The target is cellulose synthase subunit D from Pseudacidovorax: MELGEGLPDSELKALFARLGRRVAQSMPLERCQTVAELEAAMNRAWADMRWGFVRLHEDEDRLWLQHHCQPLVASFGSVSLPWAQSFFEGVYEGWLEAQGSPAALAVSALVPDAVEPTVSPRIHLQLHRRADR

The starting binder is a nanobody, numbered sequentially along its chain: QVQLQESGGGLVQAGGSLRLSCAASERLPRLKAVGWFRQAPGREREFLAQINILIGMTYYAESVKDRTTISRDNAKNTVYLEMNNLNADDTGIYFCAAQNPSRGRDPDAYDYWGQGTQVTVSS

Predicted complex (target, then binder):
């Protein structure tokens, strides 16, 4: 099925972001106190789905999320990356909101480097103020 | 060199509410977590709530979670504790504390402490 046919890229990305939020709602995490607990909880959910795993990294000003071994690019090729990114943005926003993250914060995927692995691609995301685009 | 200062304590009627403030001398994002503790006379400090500053993640002690809210205002470098339906057992000195990195709720994990503010609940 050619999901991109007949829909603008912006509508397709919005659809997958909403789908990601529904996944977060259907697989709620336990209440977490530390970033390490949050990572472990997220990874229990990802393991149940067989959708890889995430690493969380907190530097001085930001939370970074690195999702490994997601199956969408391996199954559909690099053309799926933009909507796969939107899906994970939705999942991580949904989970973080349930943990108390304010609506002013958003999760956004970063533009990938020029070369990405086609078999086990990584998606890099950050938690940031929504106004900073 | 982080300094924390609590305010908002004082005398409160049983059944009433309190709102405490914790003002930080540095921007809140440089602190990874801020928590609230209290200490009744003759007892050890008791964890009440924590907020992770970058994420906004909140965590509450089971004994108070139904009536307590922790929040932050990064623009004011301030963390708040609201607690409703107070009773005499809530009397004590309330402390805010901060940690970097976040290591959980153990008092020994907190690197910076305020001087505390007295809350007294009368019937």

Every structure and effect described here is a prediction, and none rests on a binding measurement.

How does R30Y/T58P/Y59K compare with the starting design?

It scores far below, so the start remains the incumbent, the best design so far. Originally, Arg30 in CDR1 forms a salt bridge with target Glu60. In CDR2, Thr58 hydrogen-bonds to target Arg31 and Gln99, while Tyr59 lies against target Arg31 and Gln33. The variant cannot be placed reliably on the target, and no single substitution can be blamed.

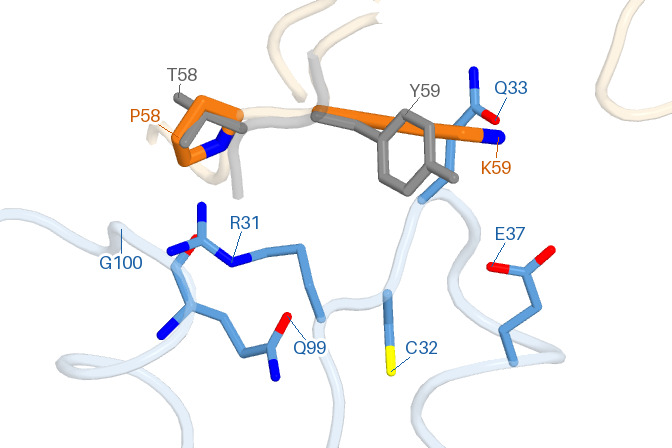
T58P/Y59K is overlaid on the earlier pose near target Arg31, Gln33 and Gln99, with old side chains gray, new ones orange and target residues blue. Only one of the repeated predictions is pictured each time, with dashes for its possible hydrogen bonds; only those that persist from model to model count as bonds in the text.

What does L54S do in CDR2?

Predicted affinity decreases, and leucine stays. Binder Leu54 rests against target Glu58, Asp61 and Arg62, whereas serine reaches only Glu58, with a hydrogen bond. CDR1 gains contacts with target Glu60, but binder Lys32 loses its bond to the backbone of target Asp59. The new contacts apparently do not repay the surface that leucine covered.

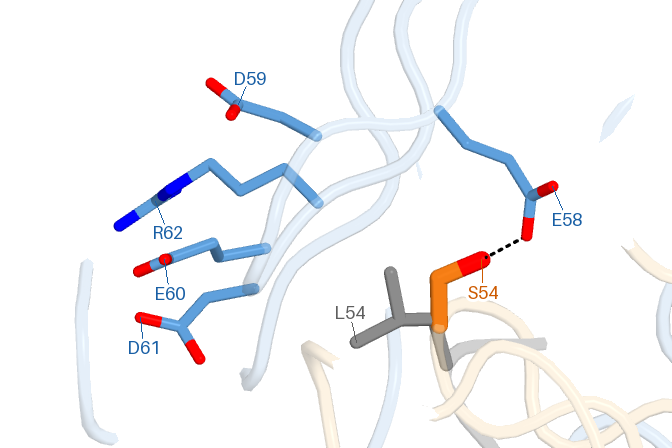
L54S is shown beside target Glu58, Asp61 and Arg62.

How does Y59F/R105A fare?

It is predicted to bind better and becomes the incumbent. Without the hydroxyl, binder Phe59 still covers target Arg31 and Gln33 and also meets Cys32. In CDR3, Ala105 gives up the hydrogen bond from arginine to target Gln33. The ring may settle more snugly, or shedding a long, charged side chain may help; the pair does not separate these possibilities.

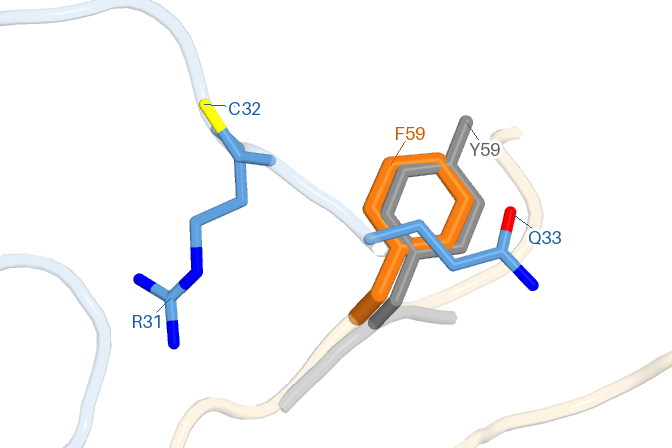
Y59F is shown with target Arg31, Cys32 and Gln33.

What follows from A33I in CDR1?

The calculation favors it, and it is carried forward. Binder Ala33 has no lasting contact with the target, and isoleucine only grazes target Gln33. Binder Gln50 meanwhile loses its packing and side-chain bond with that glutamine, keeping the bond to its backbone. These contacts do not explain the gain.

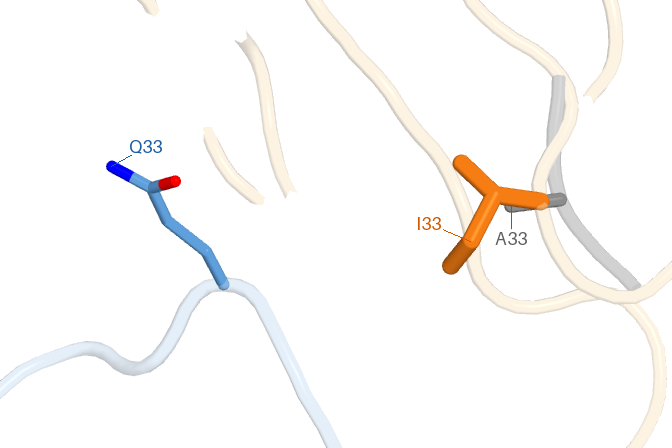
A33I is shown next to target Gln33.

Where does P29S/T58P/Q99L stand against the incumbent?

It scores below and is set aside. Binder Ser29 bonds to the backbone of target Glu60, which proline only brushed. Binder Pro58 leans on target Gly100 but, with neither a hydroxyl nor a backbone NH, retains none of threonine's bonds to target Arg31 and Gln99. Position 99 in CDR3 makes no steady contact either way. A backbone bond that the incumbent's Ala105 makes to target Gln33 also disappears. Lost hydrogen bonds may account for the decline, though no substitution is isolated.

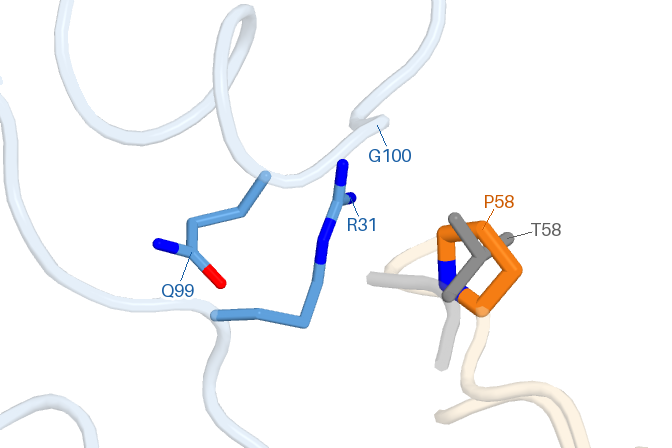
T58P is shown with target Arg31, Gln99 and Gly100.

What happens when CDR2 carries L54F/I55P/F59L?

Predicted affinity decreases sharply, and the incumbent stands. Binder Phe54 leaves target Glu58 and extends to Leu63, Leu105 and Leu127. Binder Pro55 exchanges target Leu127 for Leu96, while Leu59 keeps the ring's partners. Hydrogen bonds from binder Gln50 to the target Gln33 backbone and from binder Asn52 to target Glu58 are lost, suggesting that the added hydrophobic contact comes with a poorer fit of the loop.

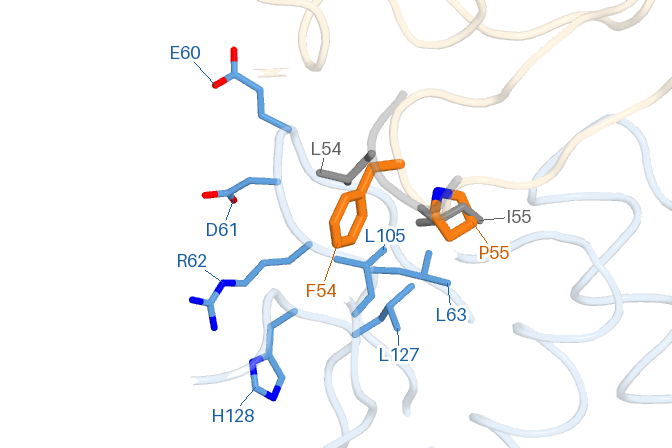
L54F/I55P is shown among target Asp61, Arg62, Leu63, Leu105 and Leu127.

What is the effect of Q50Y alone?

It is predicted to be strongly deleterious and is dropped. Gln50 in CDR2 hydrogen-bonds to the backbone of target Gln33; with tyrosine there, no dependable binding arrangement emerges. A bulky, rigid ring probably cannot fit where the flexible amide reaches the target's main chain.

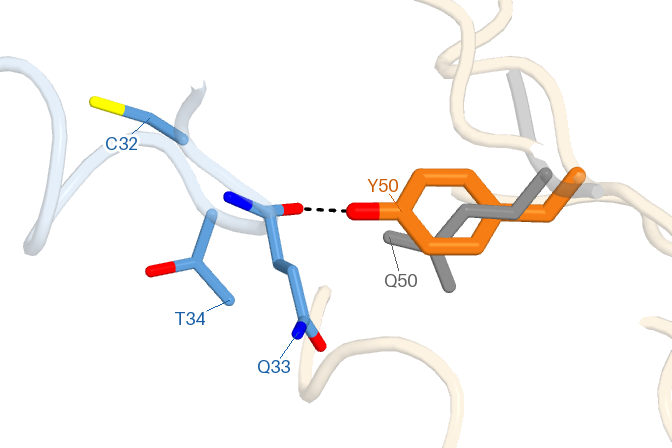
Q50Y is shown near target Cys32, Gln33 and Thr34.

How does the calculation treat N52H/G104N?

It strongly disfavors the pair, so neither is kept. In CDR2, His52 preserves asparagine's hydrogen bond to target Glu58 and adds contact with Val35. In CDR3, Asn104 only skims target Gln33 and Thr34, as glycine did. With contacts retained or even added, the interface offers no clear reason for the drop.

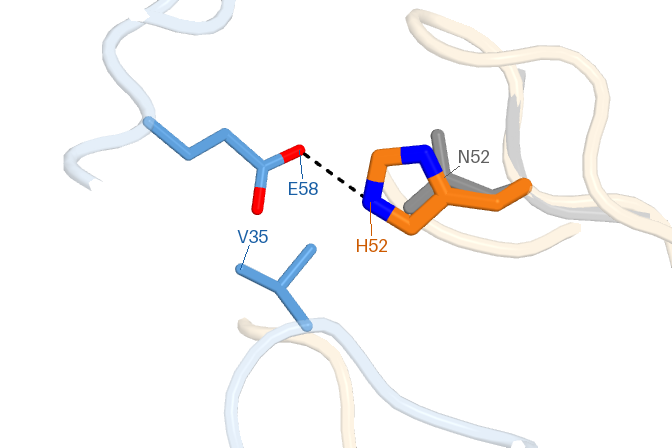
N52H is shown with target Val35 and Glu58.

What comes of shortening an amide side chain with Q50N?

This variant is predicted to bind much worse, and glutamine stays. Binder Asn50 hardly reaches target Gln33 and no longer bonds to its backbone, while binder Met57 loses contact with target Cys32. Together with Q50Y, this suggests that the site needs both the reach and the slim shape of glutamine.

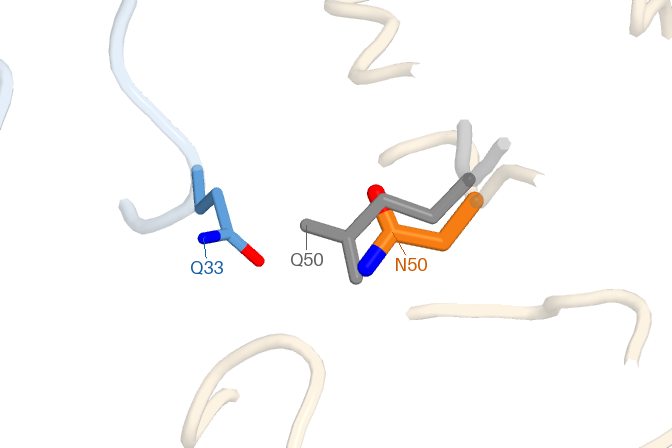
Q50N is shown beside target Gln33.

How does P29S/G56E/T58P compare with the incumbent?

It scores above and takes its place. Where binder Gly56 made only glancing contact, Glu56 lies against target Pro102 and Leu105 and forms a salt bridge with Arg129. Framework Asn74 also engages that arginine. Binder Ser29 bonds to target Asp61, Pro58 again trades threonine's bonds for contact with target Gly100, and binder Asn52 switches from target Glu58 to the Gln33 backbone. Since P29S/T58P was disfavored alongside Q99L, G56E is the likeliest source of the gain, although the absence of Q99L could also matter.

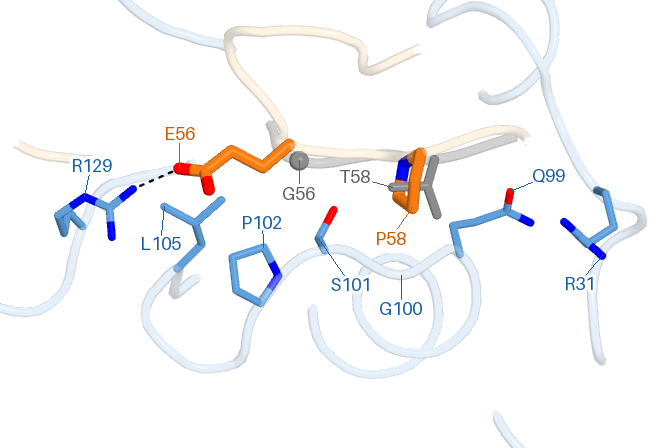
G56E/T58P is shown with target Gly100, Pro102, Leu105 and Arg129.

What does I55Y/R103Y/A105T bring?

Predicted affinity decreases greatly, leaving the incumbent in place. Binder Ile55 sits among target Val35, Leu63 and Leu127, its backbone bonded to Ser101. In CDR3, Arg103 brushes target Thr34 and the Ala105 backbone bonds to target Gln33. The variant yields no trustworthy model of the complex. Tyrosine may be too large for the hydrophobic patch, but the CDR3 substitutions could contribute.

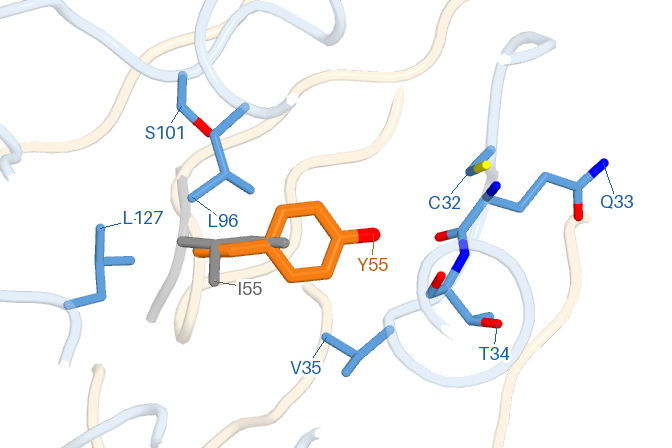
I55Y is overlaid on the earlier pose near target Val35, Leu96, Ser101 and Leu127.

Where does K32E/Q50E/G104I land?

It scores far below the incumbent and is discarded. Beforehand, binder Lys32 and Gln50 bond to the backbones of target Asp59 and Gln33, respectively, and binder Gly104 lies at the edge of the interface. The variant's placement is too uncertain to read contacts from. Added negative charge near the target's acidic stretch, Glu58 to Asp61, is one plausible cause; altering Gln50 is another.

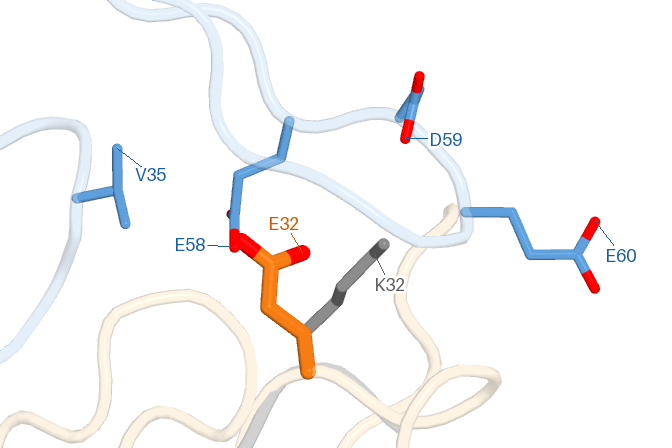
K32E is overlaid on the earlier pose near target Glu58, Asp59 and Glu60.

What is predicted for N52D/I55L?

The pair is predicted to be highly deleterious and is not retained. Binder Asn52 bonded to the target Gln33 backbone, whereas Asp52 puts a negative charge near target Glu58. Binder Leu55 keeps target Val35 and Leu63 but swaps Leu127 for Leu96. Target Arg129 loses binder Asn74 and now lies close to binder Arg72. These like-charge pairings may outweigh a new salt bridge from binder Lys32 to target Glu58.

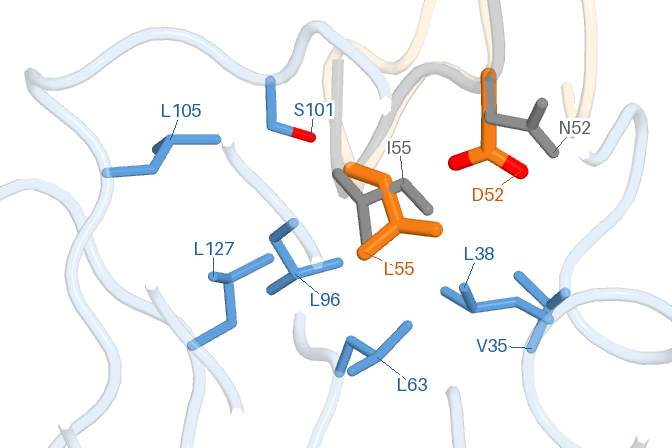
N52D/I55L is shown with target Val35, Leu63, Leu96 and Leu127.

How does the design respond to R27Q/I33V/E56L?

It is predicted to bind far worse, so the incumbent holds. Binder Gln27 loses arginine's salt bridge with target Asp61, and binder Val33 loses isoleucine's light contact. Binder Leu56 still lies against target Pro102 and Leu105 but cannot pair with Arg129. The missing charge pairs are a reasonable explanation, though binder Lys32 and Asn52 also lose their bonds to the target backbone.

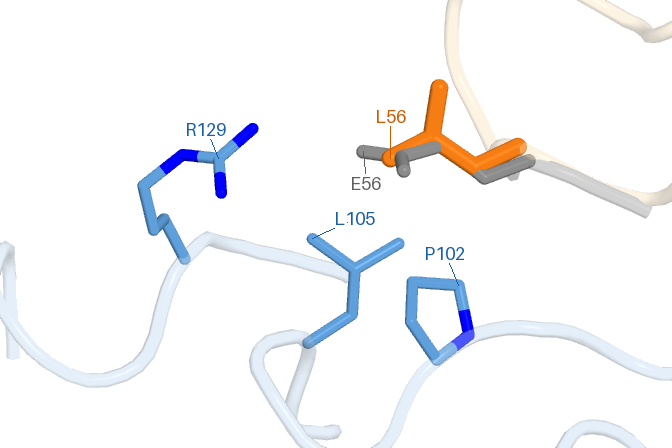
E56L is shown with target Pro102, Leu105 and Arg129.

What results from R27K/S29D/F59D?

The calculation heavily disfavors it, and the incumbent is unchanged. Binder Lys27 does not reproduce arginine's salt bridge with target Asp61, and Asp29 loses serine's bond to the same residue. Binder Asp59 hydrogen-bonds to target Gln33 but gives up the ring's contact with Arg31, despite the complementary charge. Binder Gln50 and Asn52 both release the target Gln33 backbone, so the cost may be spread over CDR1 and CDR2.

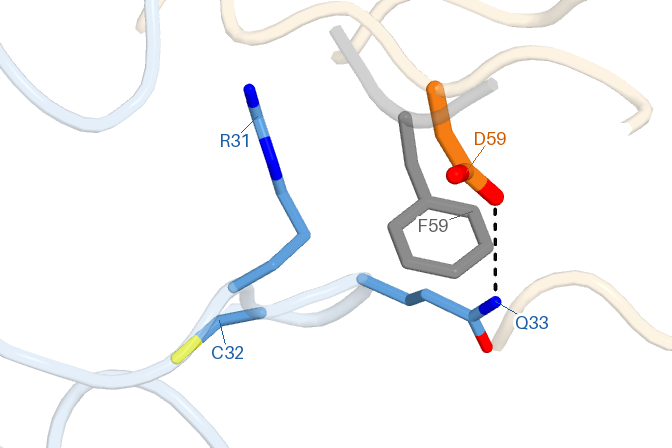
F59D is shown beside target Arg31, Cys32 and Gln33.

The best design overall carries P29S/A33I/G56E/T58P/Y59F/R105A, scores far above the start and has a confidently predicted interface: QVQLQESGGGLVQAGGSLRLSCAASERLSRLKIVGWFRQAPGREREFLAQINILIEMPFYAESVKDRTTISRDNAKNTVYLEMNNLNADDTGIYFCAAQNPSRGADPDAYDYWGQGTQVTVSS

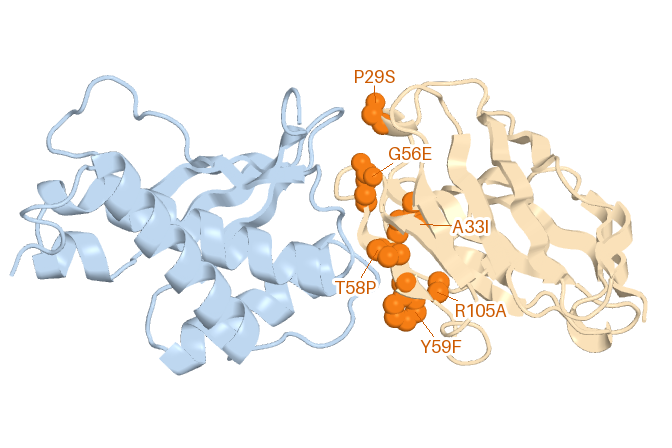
The final complex shows the target in pale blue and the binder in pale orange, with side chains that differ from the start as orange spheres.

Against this target, the predictions favor an interface centered on CDR2. Binder Leu54 covers target Glu58, Asp61 and Arg62, and Ile55 fits the hydrophobic patch of target Val35, Leu63 and Leu127. Binder Met57 spans target Cys32, Thr34 and Gln99, while an aromatic ring at binder position 59 rests on target Arg31 and Gln33. Neutral amides at binder positions 50 and 52 hold the target Gln33 backbone. Single substitutions directly support Gln50, Leu54 and Ile33 in the binder; the other preferences are inferred from combined substitutions or modelled contacts.

Around this core, the predictions favor complementary charges and hydrogen bonds: binder Glu56 toward target Arg129, and binder Arg27, Ser29, Arg30 and Lys32 toward the target's acidic loop. They disfavor a shorter or bulkier residue at binder position 50, serine at 54, and variants that replace Ile55 or bring acidic side chains near target Glu58 to Asp61.